Researcher: The target is the bacterial RNA-binding protein Hfq: MAYPDFNADKPSAKKKGKKSHEKNRKPQDLFLLSARRNRTSVTVFLVNGFQMRGVITGFDSFVVILESDGKQQMLYKHAISTIVPIAAIDLKGAEESEE

The starting antibody Fv, with heavy (HC) and light (LC) chains each numbered sequentially, is: VH: QVQLVQSGAEVKKPGASVKVSCKASGYTFANQVIHWVRQAPGQGLEWMGYIYPRSGDTKYNEKFKGKATMTSDTSASTAYMELSSLRSDDTAVYYCARDSPFIAFSLAYWGQGTTVTVSS VL: DIVMTQSPSTLSASVGDRVTITCKASQSIIGTLAWYQQKPGKAPKLLISDASSLQSGVPSRFSGSGSGTEFTLTISSLQPDDFATYFCQQTGLPPLTFGQGTKLEIK

The two are predicted to dock like this:
């Protein structure tokens, strides 16, 4: 596990640029980050066959927070089959945007 | 309370165009899809498509591609649908509608409808 | 496109009757079905979403059931305000499609 160098506010570890070991971000995280940031309308298909519509306003390893009309619902990720955005998510742009 | 108020009735000649407006209130306009649905005289309901005002993304029923153009103005909380190259069989009532909260494609809120009559 | 077929096209009934309207989908839509009521000169009104979920403010005499390809709308005791045209709509996959309608008339 690589830790940031706390004692160097200006990181001089230029060798980090040659190692891509710390940028192991899942496509799921890139998708959810972009959808949240852009407030992309999504349809969430649940494993029980129901469909929900809203804007993703939060998520972590286990849950997604969906919002509609100022109301929130927390969805456990294990209950989600598919998330369909209203328009395609640009995963390359999501990588550029930082978390 | 969610409210959708549409522009008034229109009478047009064949070949003209018309732009119907749908002004929304009682919710955050940018964050909810607006659908357009038509009903020809004595007929059932036909879904025409939707627009997501925040992004401008649209989805059209293939039947209405090239006929209908959906746009929106988020600063005015208003959605628009323009019909081009009008024909007599474009005579119908046109509704804007919005989804139920959280329930995709169940249309809980409707405008009062705009009658467009195309006659020579 | 998913074709929605309603039956009957017209239904005559008296106040107090139990009435049932059927909607068939050309392919499985699981439970993604809505029911609407429409009166002359008015916009449709959503009654039921997800096959059986009653909208707020809709009288409890309305109920929906079904899954897959066959669905029903039931009015348990018909009231004068219930004479209207009823539409089903599949809500699962664009293009969204409606049944042709069922006109419920007073006998």
């Amino acid at each position: 596990m690589a830790y940031p160098d706390f004692n160097a506010d200006k990181p001089s570890a230029k060798k980090k640029g040659k190692k891509s070991h710390e940028k192991n971000r899942k496509p799921q995280d890139l998708f959810l980050l972009s959808a949240r940031r852009n407030r992309t309308s999504v349809t969430v298909f649940l494993v029980n066959g129901f469909q929900m519509r809203g804007v993703i306003t939060g998520f972590d390893s286990f849950v997604v927070i969906l919002e509609s009309d100022g109301k929130q619902q927390m969805l456990y990720k294990h209950a989600i089959s598919t998330i369909v955005p209203i328009a395609a998510i640009d995963l390359k742009g999501a990588e550029e945007s930082e978390e | 309370q969610v409210q959708l108020v549409q522009s008034g009735a229109e009478v047009k000649k064949p070949g003209a165009s018309v732009k119907v407006s749908c002004k929304a209130s009682g919710y955050t306009f940018a964050n909810q899809v607006i659908h357009w649905v038509r009903q020809a005289p004595g007929q059932g309901l036909e879904w025409m498509g939707y627009i997501y005002p925040r992004s401008g993304d649209t989805k059209y029923n293939e039947k209405f591609k090239g006929k209908a153009t959906m746009t929106s103005d988020t600063s005015a909380s208003t959605a628009y649908m323009e019909l081009s190259s009008l024909r007599s069989d474009d005579t119908a009532v046109y509704y804007c509608a919005r989804d139920s909260p959280f329930i995709a494609f169940s249309l809980a809120y409707w405008g009062q409808g705009t009658t467009v009559t195309v006659s020579s | 496109d998913i074709v929605m077929t309603q039956s009957p096209s017209t239904l005559s009934a008296s106040v107090g009757d139990r009435v049932t309207i059927t909607c068939k989908a050309s392919q499985s839509i699981i439970g993604t079905l809505a029911w609407y009521q429409q009166k002359p000169g008015k916009a449709p009104k959503l009654l039921i979403s997800d096959a059986s979920s009653l909208q707020s403010g809709v009288p409890s005499r309305f109920s929906g059931s079904g899954s897959g390809t066959e669905f029903t709308l039931t009015i348990s005791s018909l009231q004068p305000d219930d004479f209207a045209t009823y539409f089903c709509q599949q809500t699962g996959l664009p293009p969204l499609t409606f049944g042709q309608g069922t006109k419920l008339e007073i006998k």

Modeller: All structures and binding effects here are computed predictions, not measurements.

Researcher: The first design has HC N31D and LC G92R. The asparagine grazes Hfq R39 and V55, and the glycine grazes Hfq Q51. What happens?

Modeller: It is predicted to strengthen binding greatly and becomes the running best, on which later designs build. HC D31 forms a salt bridge with Hfq R39, a backbone hydrogen bond to S41, and rests against V55. The LC R92 backbone bonds to Hfq Q51. Charge pairing probably contributes, though neither mutation is isolated.

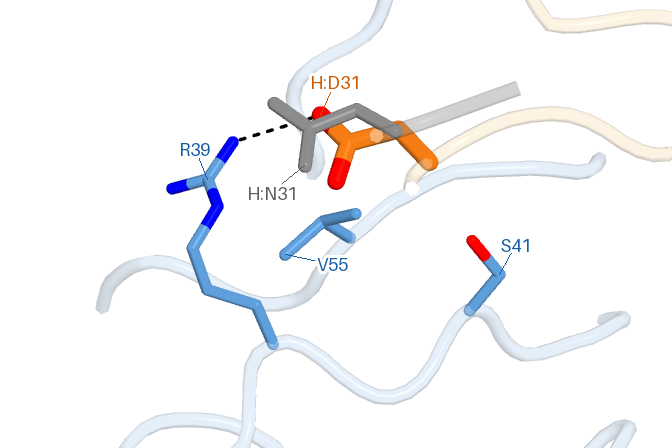
HC N31D, old side chain gray and new orange, with Hfq R39, S41 and V55 in blue. Here and below, any dashes link polar atoms that lie close in one sampled model; the text follows the consensus of the predictions, so the two can differ.

Researcher: What about HC F102Y and I103W, in CDR-H3? F102 nestles against Hfq strand residues M52, L66 to S68 and K71 to Q73, with backbone hydrogen bonds to R53 and S68. HC I103 skims Hfq R53.

Modeller: The calculation strongly disfavors them and gives no reliable binding arrangement. The added bulk may crowd this site.

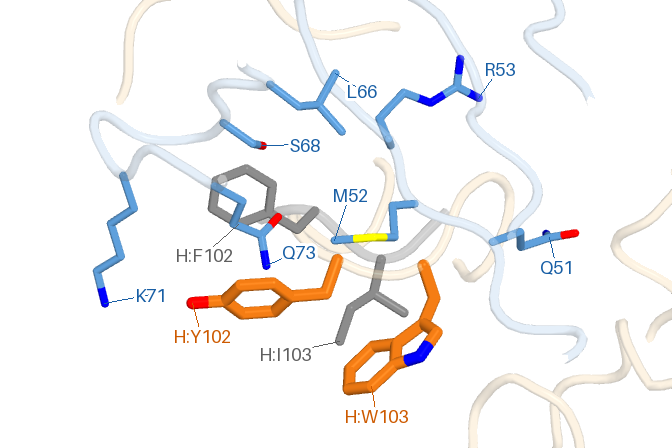
HC F102Y and I103W near Hfq M52, R53 and L66.

Researcher: And HC P101A with LC T32N? The proline lightly touches Hfq S68 and D69, the threonine Hfq F50 and Q51.

Modeller: That is expected to hurt. HC A101 meets Hfq D69, and LC N32 hydrogen-bonds to Hfq Q51 and the G49 backbone. Losing proline's rigidity may outweigh these gains.

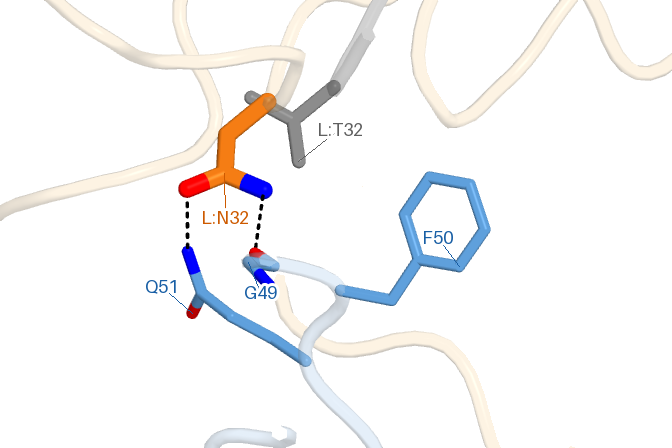
LC T32N beside Hfq G49, F50 and Q51.

Researcher: Suppose HC F102Y comes with HC D57E and Y109K. D57 brushes Hfq I86 to A88, and Y109 brushes Hfq D69.

Modeller: This is predicted to destabilize the complex severely, leaving the antibody without a dependable placement. The recurring tyrosine is a suspect, but its companions could also be responsible.

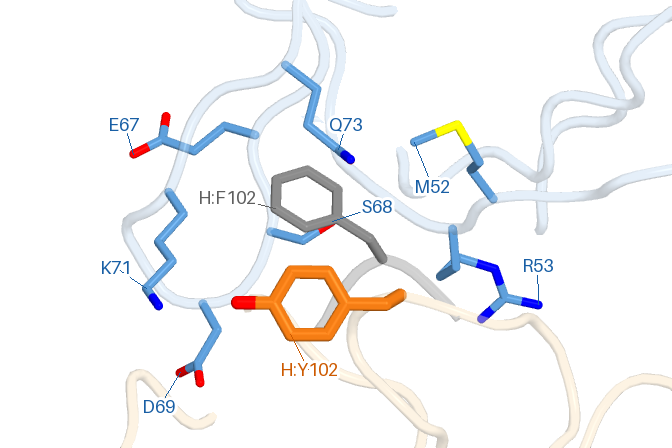
HC F102Y among Hfq M52, R53, S68 and K71.

Researcher: How do HC Y109F, LC D50L and LC R92S fare? The old residues respectively graze Hfq D69, lie against F50 and bond to Q51.

Modeller: They are predicted to weaken binding. LC S92 keeps the backbone bond, but HC F109 and LC L50 make no lasting contact, and LC T91 loses its bond to Hfq Q51. A looser hold on that strand may explain it.

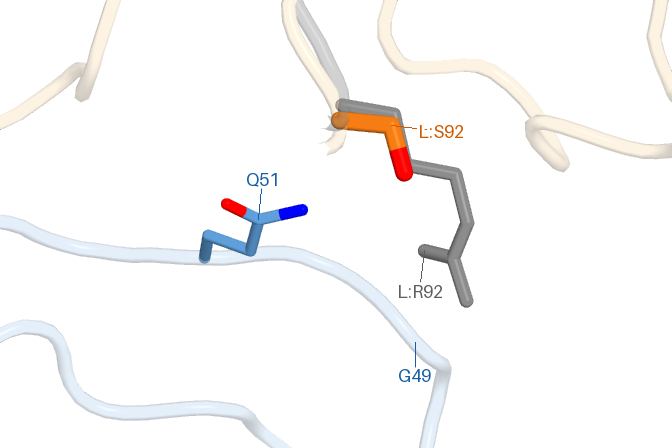
LC R92S with Hfq G49 and Q51.

Researcher: What of HC D31N, reverting the partner of Hfq R39, with HC S55D, where serine skims Hfq A87?

Modeller: The pair is expected to hurt badly. HC N31 only grazes Hfq R39, and HC D55 finds no steady partner. That fits an important salt bridge, though the new aspartate may carry its own cost.

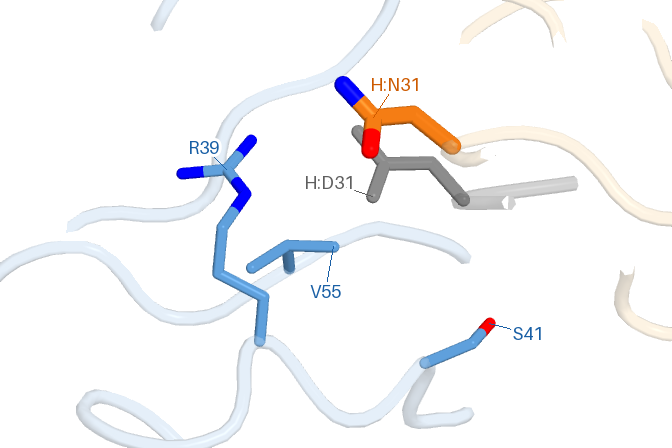
HC D31N near Hfq R39, S41 and V55.

Researcher: In CDR-L1, I30 rests on Hfq G49 and G31 just reaches Hfq F50. What do LC I30Y and G31S do?

Modeller: The calculation disfavors them. The tyrosine only brushes Hfq G49, and the serine has no stable contact. Larger residues may sit poorly here.

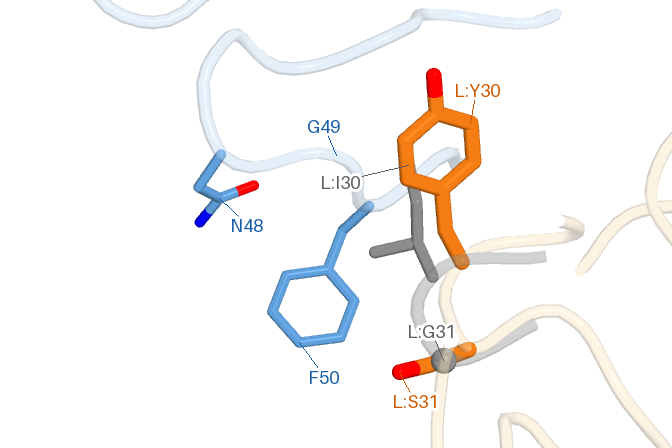
LC I30Y and G31S beside Hfq N48, G49 and F50.

Researcher: And HC F102H with A104Y? The phenylalanine covers the patch around Hfq M52, and the alanine lies against Hfq R53.

Modeller: They are predicted to destabilize the complex sharply, and no trustworthy arrangement emerges. Histidine may be too polar for that patch, or tyrosine too large for alanine's place.

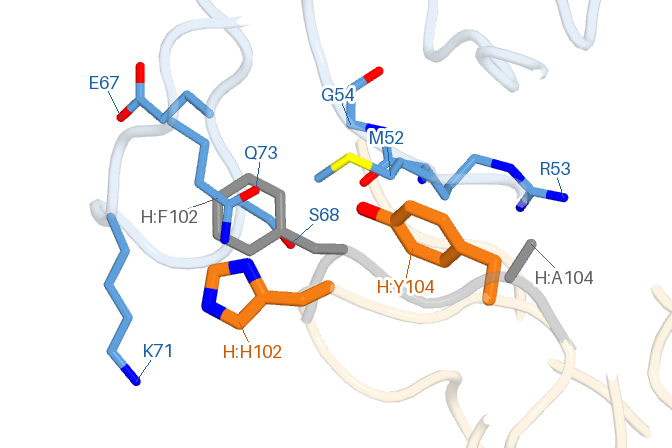
HC F102H and A104Y laid onto the earlier design's pose, with Hfq M52, R53 and S68.

Researcher: What if HC F102L changes that patch's partner, while HC D99E lengthens an acid already paired with Hfq R53?

Modeller: Predicted binding is essentially unchanged, so the running best stays. HC L102 keeps the backbone bonds and much of the packing, missing Hfq Q72 and Q73. HC E99 keeps the salt bridge and also lies along Hfq R53. Leucine seems tolerable, although glutamate could mask a cost.

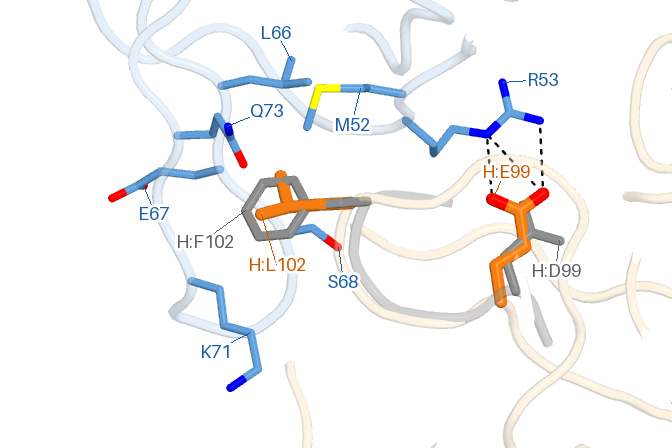
HC F102L and D99E with Hfq M52, R53 and L66.

Researcher: Now take HC F102L with HC Q32H and LC G31S. The glutamine hydrogen-bonds to Hfq S68, and the glycine grazes Hfq F50.

Modeller: This is strongly disfavored by the calculation. HC H32 leans on Hfq S68 but bonds to D69 instead, HC L102 lacks the backbone bond to Hfq S68, and LC S31 stays out of steady contact. Losing the bonds to Hfq S68 may matter.

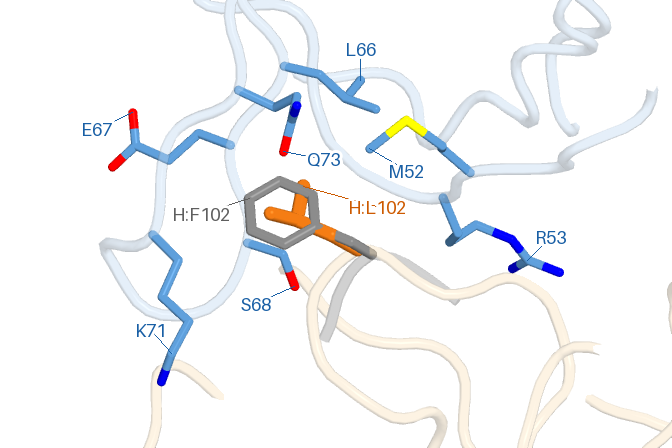
HC F102L among Hfq M52, L66 and S68.

Researcher: And HC F102L with I103R, replacing the isoleucine that skims Hfq R53?

Modeller: That is predicted to weaken binding. Leucine retains most of the packing, while the arginine only brushes Hfq Q51 and R53. Repulsion from Hfq R53 is a plausible cause.

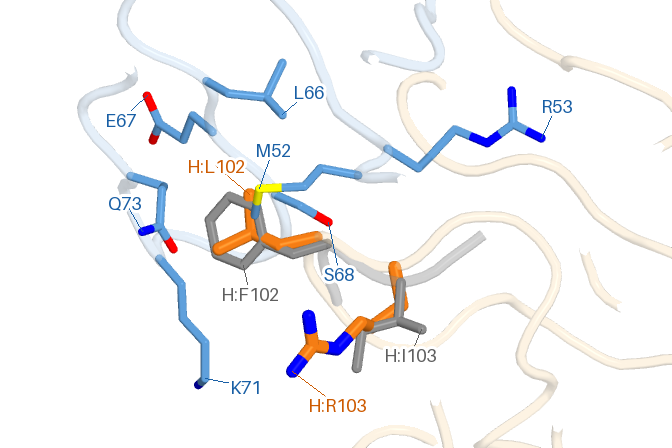
HC F102L and I103R near Hfq M52, R53 and L66.

Researcher: What about HC P101G, HC I103V and LC G31Y? The originals make glancing contacts: proline with Hfq S68 and D69, isoleucine with R53, glycine with F50.

Modeller: They are expected to hurt. HC G101 gains a backbone bond to Hfq S68 and LC Y31 settles against Hfq F50, while HC V103 loses touch. The contacts offer no clear explanation, but glycine may loosen CDR-H3.

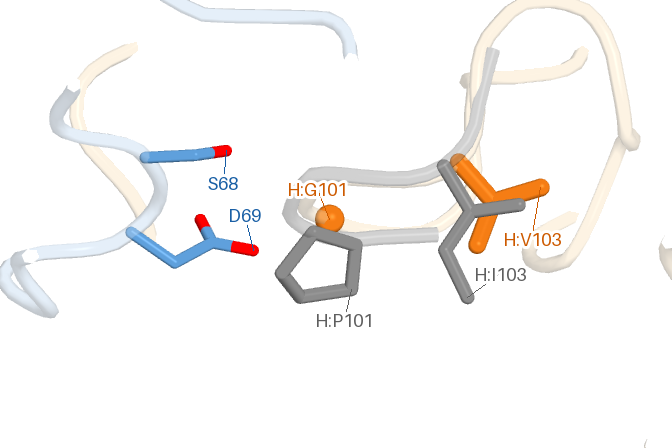
HC P101G and I103V with Hfq S68 and D69.

Researcher: How about HC V33L with D99E? The valine rests against Hfq I86, and the aspartate pairs with Hfq R53.

Modeller: This design is predicted to stabilize the complex and becomes the running best. HC E99 again adds packing to its salt bridge, while HC L33 lightly touches Hfq S41, R53 and I86. The longer acid may fit Hfq R53 better, though credit cannot be divided. HC D31 loses its contacts with Hfq S41 and V55, suggesting those are dispensable.

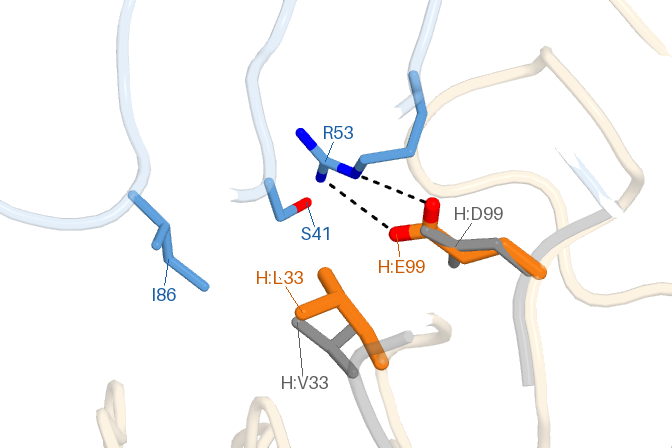
HC V33L and D99E beside Hfq S41, R53 and I86.

Researcher: From there, what do HC Y52L, F102W and Y109R do? Y52 bonds to the Hfq R39 backbone and covers T40, S41 and I86. HC F102 occupies its usual patch, and HC Y109 grazes Hfq D69.

Modeller: They are predicted to weaken binding greatly. Leucine loses the hydrogen bond and Hfq T40, tryptophan keeps most of the patch, and arginine finds no steady partner. The missing tyrosine hydroxyl or tryptophan's bulk could contribute.

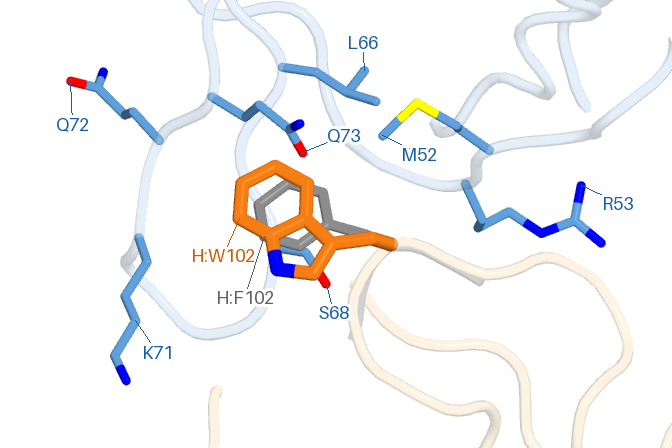
HC F102W among Hfq M52, L66 and Q73.

Researcher: And HC F102Y with R98F, where the arginine forms a salt bridge with Hfq D69?

Modeller: The calculation heavily disfavors it. HC Y102 does sit in the patch here, bonding to the backbone of Hfq K71 to Q73, but HC F98 makes no lasting contact. The lost charge pair is a likely cost.

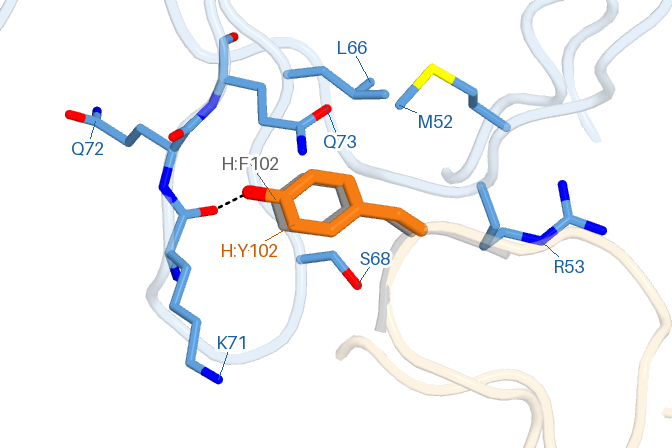
HC F102Y with Hfq K71, Q72 and Q73.

Researcher: What if HC R98Q replaces that partner of Hfq D69, alongside HC R54G? R54 lies against Hfq R39 despite their like charges.

Modeller: That is predicted to destabilize the complex markedly. Neither replacement holds a contact, and HC Y52 slips off Hfq T40. Any relief from repulsion seems outweighed by the lost packing and salt bridge.

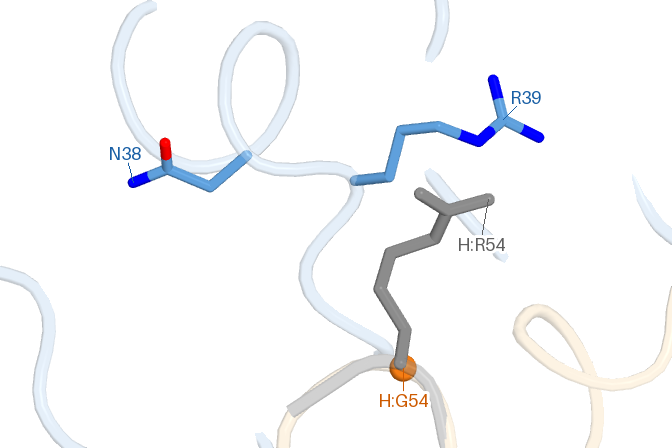
HC R54G near Hfq N38 and R39.

Researcher: Consider HC E99Q, F102H and A104M. The glutamate pairs with Hfq R53, the phenylalanine fills its patch, and the alanine touches Hfq Q51 and R53.

Modeller: They are expected to hurt severely, with no credible placement to inspect. Neutralizing the acid while changing nearby polarity and size may disrupt the loop's fit.

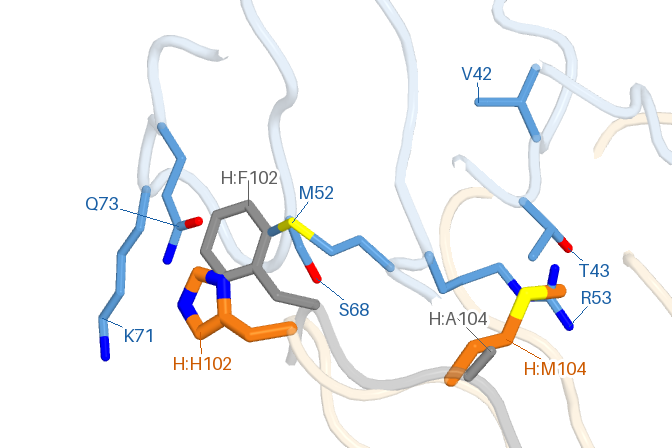
HC F102H and A104M laid onto the earlier design's pose, with Hfq T43, M52 and R53.

Researcher: What about HC S100P, HC F105N and LC T32N? The serine has no steady contact, the phenylalanine skims Hfq Q51 and R53, and the threonine skims Hfq G49 to Q51.

Modeller: The calculation favors this design, making it the running best. HC N105 hydrogen-bonds to Hfq R53, LC N32 to Hfq Q51 and the G49 backbone, and HC A104 pairs backbones with Hfq Q51. HC P100 stays clear of the target but may stiffen the loop. LC N32 makes the same bonds in the disfavored design with HC P101A, so they alone do not guarantee a gain.

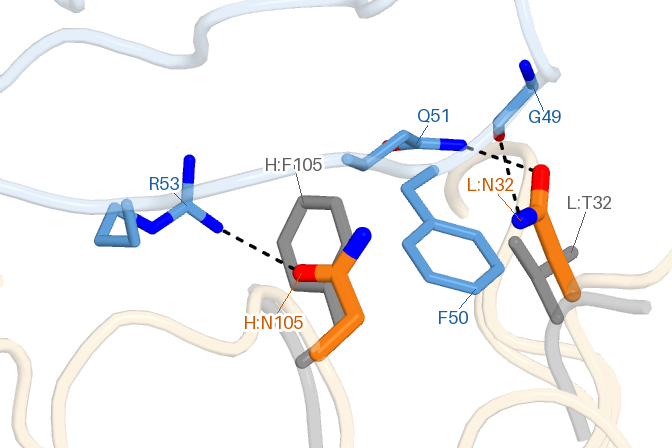
LC T32N and HC F105N with Hfq G49, F50, Q51 and R53.

Researcher: Which design is best overall?

Modeller: That one, which is predicted to bind far more strongly than the start. It carries HC N31D, V33L, D99E, S100P and F105N, plus LC T32N and G92R: VH: QVQLVQSGAEVKKPGASVKVSCKASGYTFADQLIHWVRQAPGQGLEWMGYIYPRSGDTKYNEKFKGKATMTSDTSASTAYMELSSLRSDDTAVYYCAREPPFIANSLAYWGQGTTVTVSS VL: DIVMTQSPSTLSASVGDRVTITCKASQSIIGNLAWYQQKPGKAPKLLISDASSLQSGVPSRFSGSGSGTEFTLTISSLQPDDFATYFCQQTRLPPLTFGQGTKLEIK

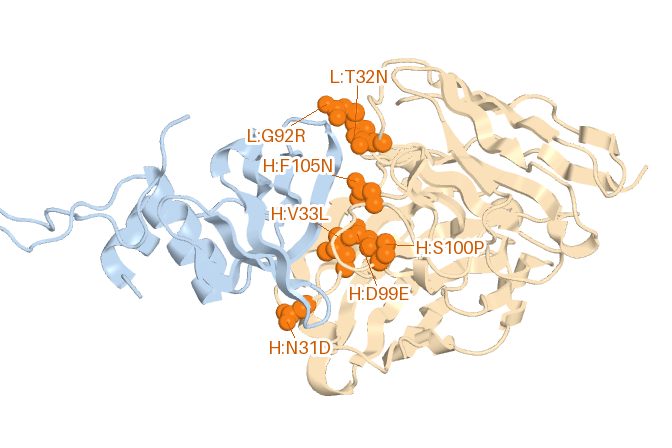
The final complex, with Hfq pale blue, the antibody pale orange and side chains that differ from the start as orange spheres.

Researcher: So what does Hfq want from a binder?

Modeller: The predictions favor a hydrophobic side chain at HC 102, phenylalanine or possibly leucine, against Hfq M52 and L66. Around it they favor complementary charges: HC D31 for Hfq R39, HC R98 for Hfq D69 and HC E99 for Hfq R53. HC Y52 covers Hfq T40, S41 and I86, while small HC A104 and polar HC N105 and LC N32 hydrogen-bond along Hfq G49 to R53.

Designs that remove those salt bridges, put tyrosine, histidine or tryptophan at HC 102, replace HC P101, or enlarge HC 103, HC 104 or LC 31 are disfavored by the calculation. Because the mutations come in groups, each single-position preference remains an inference.